The target was an ImmA/IrrE family metallo-endopeptidase from Prevotellaceae, with the sequence: MTEQEIYIDRYDWTVHVMYDVHAKDAMKIRRHLRDLGCSGIPLEDACNLVLEGEANKGITYSNVDVRKSVVVIGWTTSKAECMNSLSHEMLHVVQHISEQFLINMYGEEACYLLGGLVQACYRRKG

The starting binder was an antibody Fv, numbered sequentially along each chain: VH: QVQLQESGPGLVKPSQTLSLTCSFSGFSLSTGGYFVGWIRQPSGKGLEWLAHIYSKDIIEYNPSLKSRLTISKDTSKNQVSLKITSVTAADTAVYFCARLNGYNWAFDSWGQGTLVTVSS VL: DIQMTQSTSSLSASVGDRVTITCRASQSISKDLNWYQQKPGKAVKLLIYWASSLASGVPSRFSGSGSGTDYTLTISSLQQEDFATYFCQQAYDYPFTFGQGTKLEIK

Co-folded model of the target and the binder:
């Protein structure tokens, strides 16, 4: 498992990304979600997804009060599948930031935010 | 309806291997997010978590004892086994097996425990 | 390792009393704290998980609270069957660790 923190200065938002997550990482994933205030059914579903080897479906959880997101990217065998997963989860992060800052999801600001996040992930993972 | 039952040797000599078996019913390790774990309690003392198992690839041991512990499962018999090598008087305790619930991460069902005495 | 401390090893109380048992963790554990009841000759029983959630079949006179490092178990009106030893346990990080226990005795 590889980890990265991405800070988005414009929105004072931190994104913690965990790559190549396997079932054995379940306790560590749970701990990050718990520290961010995740509880109940969302926490249970995330933990089960990791334990059952389905982390490649991705997990994104945000706490708007502390402006922090946790993103889980499961292990993949191809770069193309990894990029598909990264793009999917980073769009969720953009949506969460946009809800907090009232960003038009149909506008260029959201496009640049997504592009910047994916670029940062690619430079670390790529 | 969930039940767990420990079985063990009662008396073990120093330096031997202690073998314990947990037989359980009312749930399965292969589904539902359940682990089976072992906790021990020396007489008049606190509880010590030893190990737990979800699958052959998802096992955790207490690091202080890891070199002497082996946990395994027999899914066809609904059994989990624990082995402790090179026992001493410090291993004298009541040994419990318990189900760890992967939804809330609590031991939500326990056996009654089995006493193991390490003595010459 | 995360150390769990129950500063009181025994308490004496009467039926009907309100009883509070405390537990302190050596670091923040994000409410990943469970409470158990142990009686001689019986299986250990889960009372509270996640600091404040009542386990199935547990009477409503039991409650839990706390955050960060400091947690409490409260019995609002003590019953005869509640005389037992109570343990806290953290599920935040491996190894899972327990408090040393608080024995609740009849006065």
């Amino acid at each position: 498992m590889t980890e990265q923190e991405i800070y988005i200065d414009r929105y004072d938002w931190t994104v913690h990304v965990m790559y190549d997550v396997h079932a054995k990482d379940a306790m560590k994933i749970r701990r990050h979600l718990r520290d961010l205030g995740c509880s109940g059914i969302p926490l249970e579903d995330a933990c089960n997804l990791v334990l059952e080897g389905e982390a490649n479906k991705g997990i994104t959880y945000s706490n708007v009060d502390v402006r922090k997101s946790v993103v889980v990217i499961g292990w993949t065998t191809s770069k193309a599948e990894c990029m598909n997963s990264l793009s999917h989860e980073m769009l969720h992060v953009v949506q969460h930031i946009s809800e907090q800052f009232l960003i038009n999801m149909y506008g260029e600001e959201a496009c640049y935010l997504l592009g910047g996040l994916v670029q940062a992930c690619y430079r670390r993972k790529g | 309806q969930v039940q767990l039952q420990e079985s063990g040797p009662g008396l073990v000599k120093p330096s031997q291997t202690l073998s314990l078996t947990c037989s359980f019913s009312g749930f399965s390790l292969s589904t539902g997010g359940y682990f089976v774990g072992w906790i021990r309690q020396p007489s008049g003392k606190g509880l010590e978590w030893l190990a737990h198992i979800y699958s052959k690839d998802i096992i955790e041991y207490n690091p202080s004892l890891k070199s002497r512990l082996t946990i395994s499962k027999d899914t066809s018999k609904n059994q989990v086994s624990l082995k402790i090598t090179s026992v001493t008087a410090a291993d004298t305790a009541v040994y419990f097996c318990a189900r760890l619930n992967g939804y809330n991460w609590a031991f939500d069902s326990w056996g009654q425990g089995t006493l193991v005495t390490v003595s010459s | 390792d995360i150390q769990m401390t129950q500063s009181t090893s025994s308490l004496s109380a009467s039926v009907g009393d309100r009883v509070t048992i405390t537990c302190r963790a050596s670091q923040s554990i994000s409410k990943d704290l469970n409470w158990y009841q142990q009686k001689p000759g019986k299986a250990v029983k889960l009372l509270i998980y996640w600091a404040s959630s009542l386990a199935s079949g547990v009477p409503s006179r039991f409650s839990g609270s706390g955050s960060g490092t400091d947690y409490t178990l409260t019995i609002s009106s003590l019953q005869q069957e509640d005389f037992a030893t109570y343990f806290c346990q953290q599920a935040y990080d491996y190894p899972f660790t327990f408090g040393q226990g608080t024995k609740l005795e009849i006065k």

The site lay on a helical surface of the target. The light chain faced target Arg30, Arg31, Arg34 and Asp35, the heavy chain reached target Ala23, Glu44, Asn48, Leu51 and Glu52, and both chains met at target Met27. All structures and effects on binding described here were computed, not measured in a laboratory. Each trial modified the baseline, meaning the best design up to that point.

## Trial 1: heavy-chain 103 and light-chain 91

The first trial combined heavy-chain p.Tyr103Phe + light-chain p.Ala91Asp. The tyrosine had rested against target Glu44 and Asn48, hydrogen bonding to the latter, while the alanine had only grazed target Met27 and Arg30. Predicted binding deteriorated sharply relative to the baseline, and the pair was discarded. No reliable pose emerged. Removing the hydroxyl or crowding a carboxylate beside Met27 could have been responsible, but the effects were not separated.

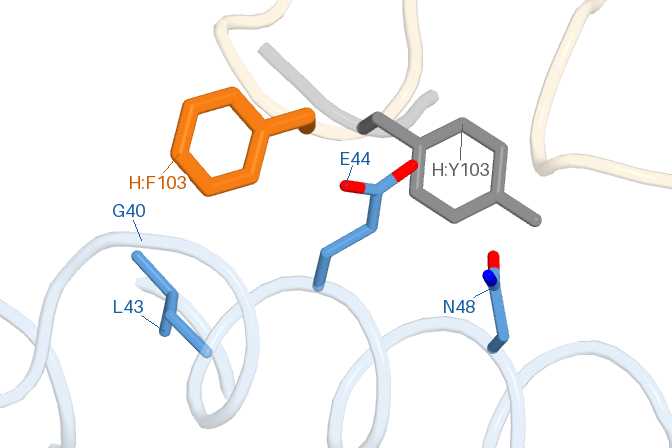
Heavy-chain p.Tyr103Phe, with the old side chain in gray, the new one in orange, and target Gly40, Leu43, Glu44 and Asn48 in blue. In every panel, a dashed line is a polar contact in that particular model; only those that persist from model to model count as bonds in the text.

## Trial 2: light-chain 92

Light-chain p.Tyr92Trp enlarged a CDR-L3 residue that lay against target Arg31 and Asp35 and hydrogen bonded to Asp35. By the model's reckoning, the variant was a weaker binder than the baseline, which was retained. Tryptophan kept only the Arg31 contact. Heavy-chain Tyr54 gained contact with target Leu51, but light-chain Lys31 lost its backbone hydrogen bond to target Arg34, and light-chain Asp93 its salt bridge to target Arg31. The bulkier ring may have fitted this surface poorly.

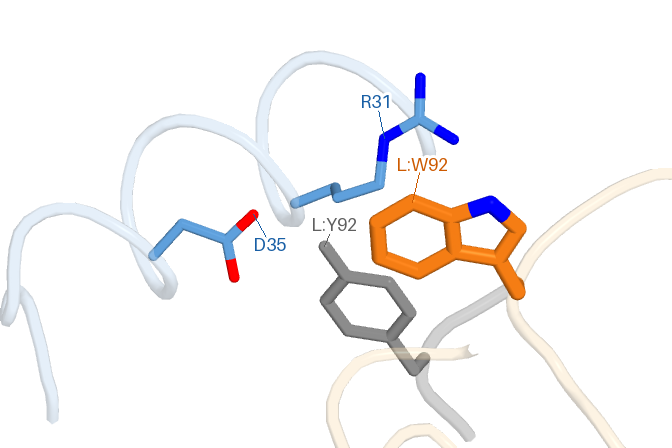
Light-chain p.Tyr92Trp beside target Arg31 and Asp35.

## Trial 3: light-chain 96

Light-chain p.Phe96Leu replaced one of the aromatic rings touching target Met27. The prediction suggested that the variant might well bind just as before, and it was not adopted. Leucine still pressed against Met27, so a nonpolar side chain appeared sufficient here even without a ring.

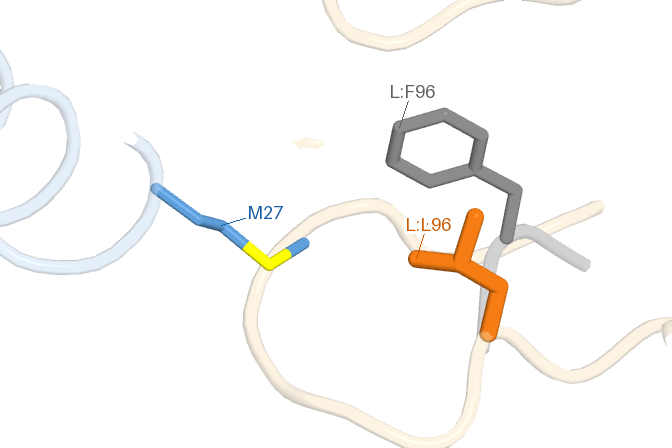
Light-chain p.Phe96Leu beside target Met27.

## Trial 4: heavy-chain 54

Heavy-chain p.Tyr54Leu removed a CDR-H2 tyrosine that hydrogen bonded to target Glu52. The modelled complex appeared about as stable as the baseline, which stayed in place. Leucine could not supply that bond and only brushed target Leu51. The bond probably contributed little, as is common when water can satisfy the same polar groups.

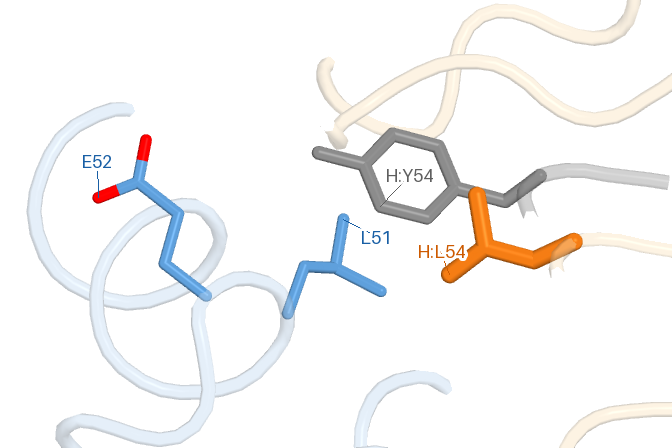
Heavy-chain p.Tyr54Leu with target Leu51 and Glu52.

## Trial 5: heavy-chain 105

Heavy-chain p.Trp105Arg changed the CDR-H3 residue seated against target Met27 and Arg30. Computed target engagement was greatly reduced relative to the baseline, and the substitution was rejected. The variant could not be placed with confidence. A plausible explanation was that it gave up a broad packing surface while bringing positive charge next to target Arg30.

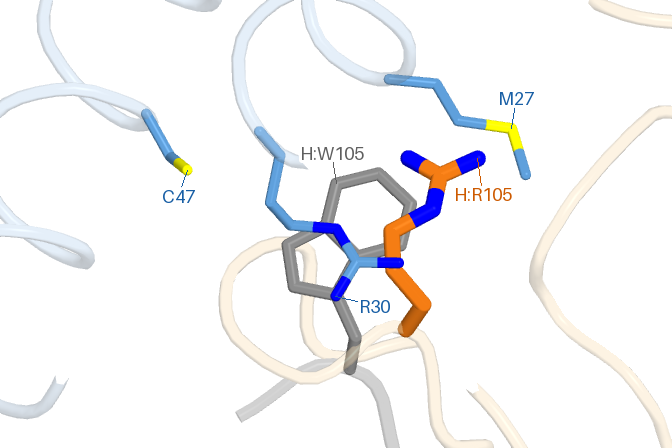
Heavy-chain p.Trp105Arg with target Met27, Arg30 and Cys47.

## Trial 6: light-chain 92

Light-chain p.Tyr92Lys put a flexible, positively charged residue in place of the tyrosine contacting target Arg31 and Asp35. Predicted binding persisted essentially unchanged, and the baseline was kept. The lysine formed a backbone hydrogen bond with target Arg31. The changes elsewhere seen with tryptophan recurred, and light-chain Ser30 also lost its hydrogen bond to target Asp35. Since those losses were tolerated here, they could not alone explain the tryptophan result.

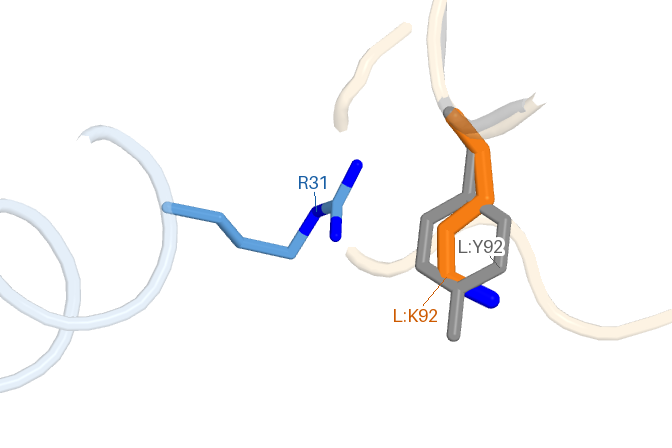
Light-chain p.Tyr92Lys near target Arg31, with the old binder superimposed on the new pose.

## Trial 7: light-chain 92

Light-chain p.Tyr92Glu introduced a negative charge at the same position beside target Arg31 and Asp35. The model rated this variant a far weaker binder than the baseline, and it was dropped. No dependable pose was available to inspect. Because lysine had been tolerated, repulsion from target Asp35 seemed a likelier cause than loss of the ring.

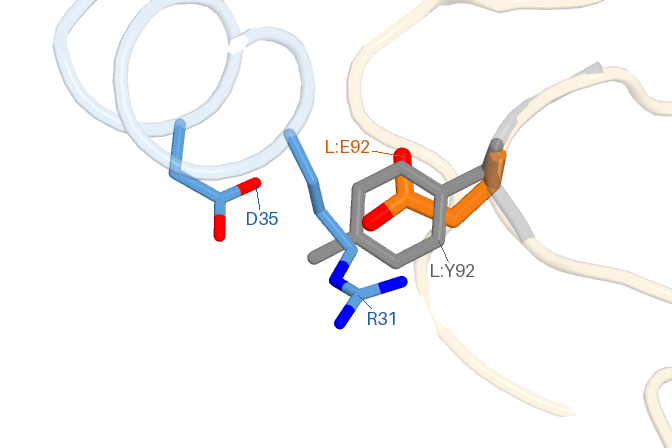
Light-chain p.Tyr92Glu superimposed on the earlier design's pose, with target Arg31 and Asp35.

## Trial 8: heavy-chain 58

Heavy-chain p.Ile58Val trimmed one carbon from a CDR-H2 residue touching target Ala23 and Leu51. With this substitution, the binder was expected to bind more avidly, and it became the baseline. Valine contacted target Ala23 and Lys24, heavy-chain Tyr54 settled against Leu51, and light-chain Trp50 lost contact with target Arg34. The smaller side chain may have let the loop sit more comfortably on the helices.

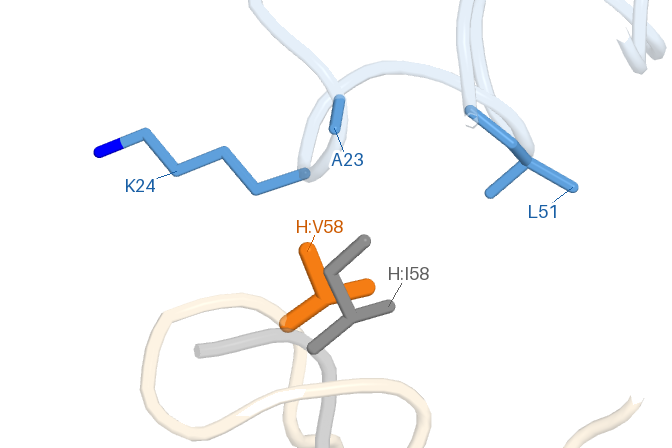
Heavy-chain p.Ile58Val with target Ala23, Lys24 and Leu51.

## Trial 9: light-chain 32

Light-chain p.Asp32Ser removed a CDR-L1 carboxylate that formed salt bridges with target Arg30 and Arg34 and lay against the latter. The predicted complex appeared much less stable than the baseline, so aspartate was retained. The variant yielded no trustworthy pose. A short, neutral serine presumably could not offset the charge of the neighboring arginines.

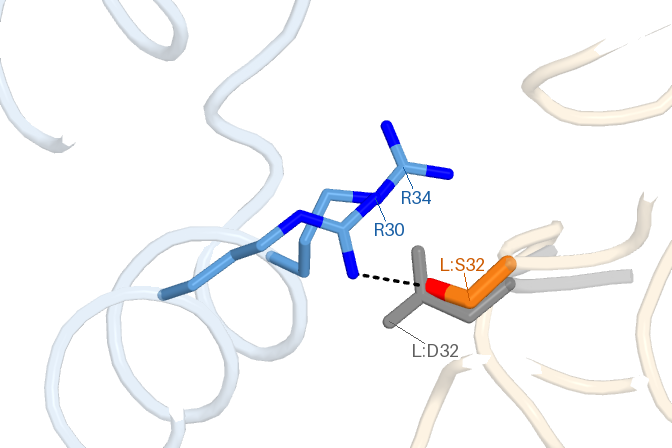
Light-chain p.Asp32Ser with target Arg30 and Arg34.

## Trial 10: heavy-chain 57

Heavy-chain p.Asp57Thr altered a residue in only marginal contact with target Lys24. Modelled engagement was comparable to the baseline, and the substitution was not carried forward. Threonine made no persistent target contact, consistent with a peripheral position. Other shifts seemed to balance: among them, heavy-chain Tyr103 exchanged target Asn48 for Leu43, and light-chain Asp32 gained a salt bridge to target Arg31.

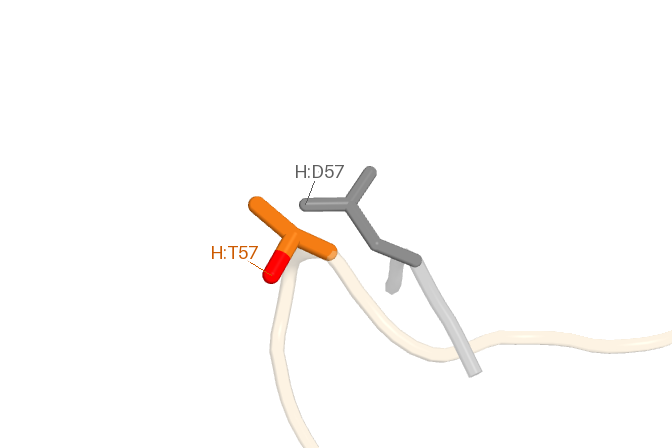
Heavy-chain p.Asp57Thr, with no target residue near enough to be drawn.

## Trial 11: light-chain 93

Light-chain p.Asp93Glu lengthened the acidic side chain paired with target Arg31. Predicted binding remained about level, leaving the baseline unchanged. Glutamate preserved the salt bridge, although light-chain Ser30 no longer packed against target Arg34. The flexible Arg31 could apparently accommodate either length of acid.

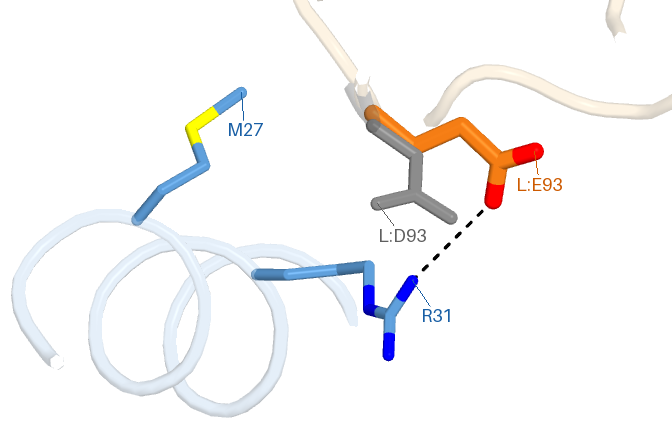
Light-chain p.Asp93Glu with target Met27 and Arg31.

## Trial 12: heavy-chain 102

Heavy-chain p.Gly102Val added a side chain where CDR-H3 had merely skimmed target Cys47. By the model's estimate, the variant was a stronger binder, and it became the baseline, with heavy-chain Val58 still in place. The new valine packed against target Leu51 without changing contacts elsewhere. It probably covered nonpolar surface that glycine could not reach, and may also have stiffened the loop.

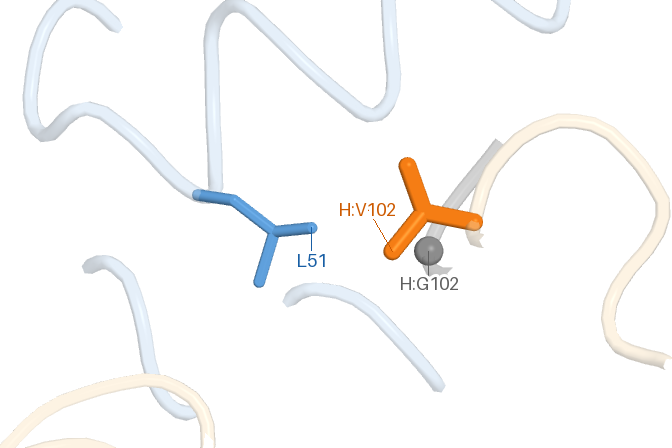
Heavy-chain p.Gly102Val beside target Leu51.

## Trial 13: light-chain 94

Light-chain p.Tyr94Val shortened a CDR-L3 residue resting on target Met27. The binder was predicted to hold the target less avidly than the baseline, and tyrosine was kept. Valine had no lasting contact with the target. Nonpolar character alone seemed insufficient when the side chain could not reach the methionine.

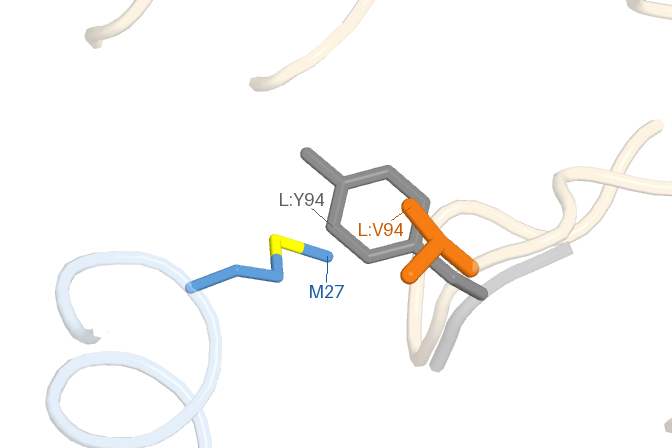
Light-chain p.Tyr94Val with target Met27.

## Trial 14: light-chain 50

Light-chain p.Trp50Val replaced a CDR-L2 ring that, in this baseline, lay against target Gly40. The computed complex appeared about as stable as before, and the baseline stood. Valine only just reached target Arg34, while heavy-chain Tyr103 gained a hydrogen bond to target Asp45. The large ring therefore seemed dispensable.

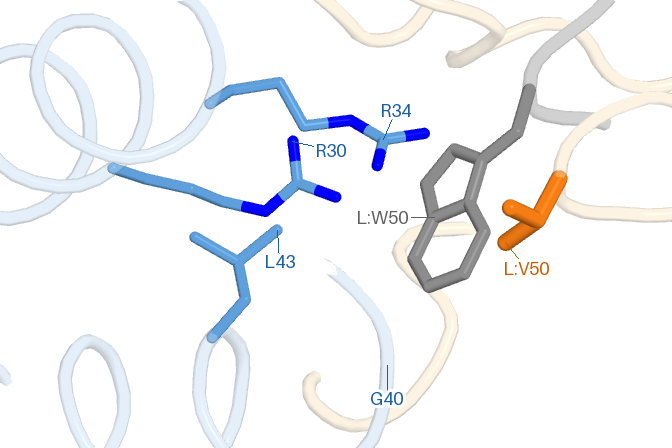
Light-chain p.Trp50Val with target Arg30, Arg34, Gly40 and Leu43.

## Trial 15: light-chain 50

Light-chain p.Trp50Gln exchanged the same ring on target Gly40 for a neutral amide. Predicted engagement was similar to the baseline, and the variant was set aside. Glutamine hydrogen bonded to target Glu44 and heavy-chain Tyr103 to target Asp45, while light-chain Ala91 lost a backbone hydrogen bond to target Arg30. These gains and losses may have roughly cancelled.

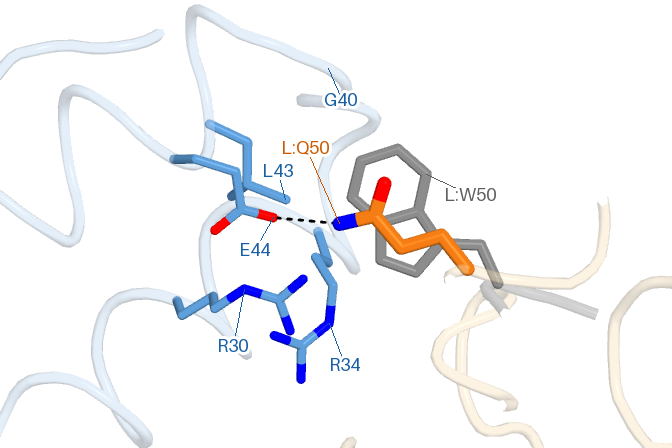
Light-chain p.Trp50Gln with target Arg30, Arg34, Gly40, Leu43 and Glu44.

## Trial 16: heavy-chain 105 and light-chain 50

Heavy-chain p.Trp105Tyr + light-chain p.Trp50Glu replaced two tryptophans, the first against target Met27 and Arg30 and the second against target Gly40. Relative to the baseline, predicted binding improved, and both substitutions were adopted.

Heavy-chain Tyr105 preserved the packing and added a hydrogen bond to the Met27 backbone, while light-chain Glu50 formed salt bridges with target Arg30 and Arg34. Heavy-chain Tyr103 gained contact with target Cys47 and a backbone hydrogen bond to Arg30, and light-chain Tyr92 gained a backbone hydrogen bond to target Arg31. Heavy-chain Phe35 left target Leu51, and light-chain Ser30 and Ala91 lost their hydrogen bonds to target Asp35 and Arg30, respectively. Better charge pairing and a ring able both to pack and to bond were plausible contributors, but neither substitution was tested alone.

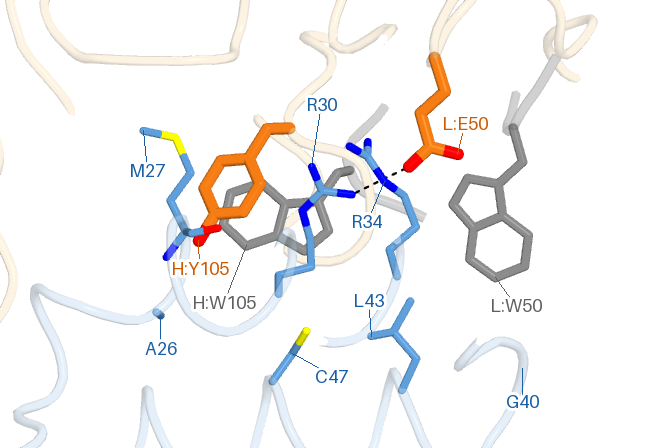
Heavy-chain p.Trp105Tyr + light-chain p.Trp50Glu among target residues including Met27, Arg30, Arg34 and Gly40.

## The resulting design

The best design carried heavy-chain p.Ile58Val + p.Gly102Val + p.Trp105Tyr and light-chain p.Trp50Glu. It had a confidently modelled interface and was predicted to bind far better than the starting antibody.

Its sequence was: VH: QVQLQESGPGLVKPSQTLSLTCSFSGFSLSTGGYFVGWIRQPSGKGLEWLAHIYSKDVIEYNPSLKSRLTISKDTSKNQVSLKITSVTAADTAVYFCARLNVYNYAFDSWGQGTLVTVSS VL: DIQMTQSTSSLSASVGDRVTITCRASQSISKDLNWYQQKPGKAVKLLIYEASSLASGVPSRFSGSGSGTDYTLTISSLQQEDFATYFCQQAYDYPFTFGQGTKLEIK

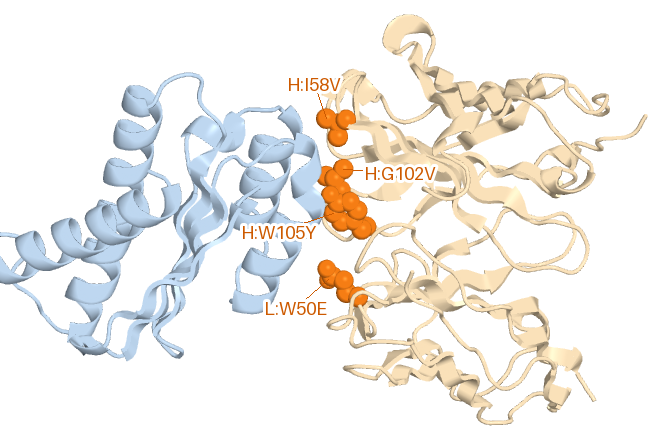
The whole final complex, with the target in pale blue, the binder in pale orange and side chains differing from the start as orange spheres.

## What the predictions favored

The predictions favored acidic side chains facing target Arg30 and Arg34, supplied by light-chain Asp32 and, as part of a paired substitution, light-chain Glu50. Around target Met27, they favored packing residues with enough reach: an aromatic ring at heavy-chain 105, tyrosine at light-chain 94, and phenylalanine or leucine at light-chain 96. Compact valines suited heavy-chain 58 and 102, against target Ala23 and Leu51, respectively. Heavy-chain Tyr103 spanned target Glu44, Cys47 and Asn48, although its individual contribution was unresolved. Heavy-chain 54 and 57 tolerated the substitutions tried, and light-chain 93 accepted either acid.

The predictions disfavored serine at light-chain 32, arginine at heavy-chain 105, glutamate or tryptophan at light-chain 92, valine at light-chain 94, and heavy-chain Phe103 combined with light-chain Asp91. Charge appeared to need local matching: acids suited the Arg30 and Arg34 patch of the target, but not the position that also faced its Asp35.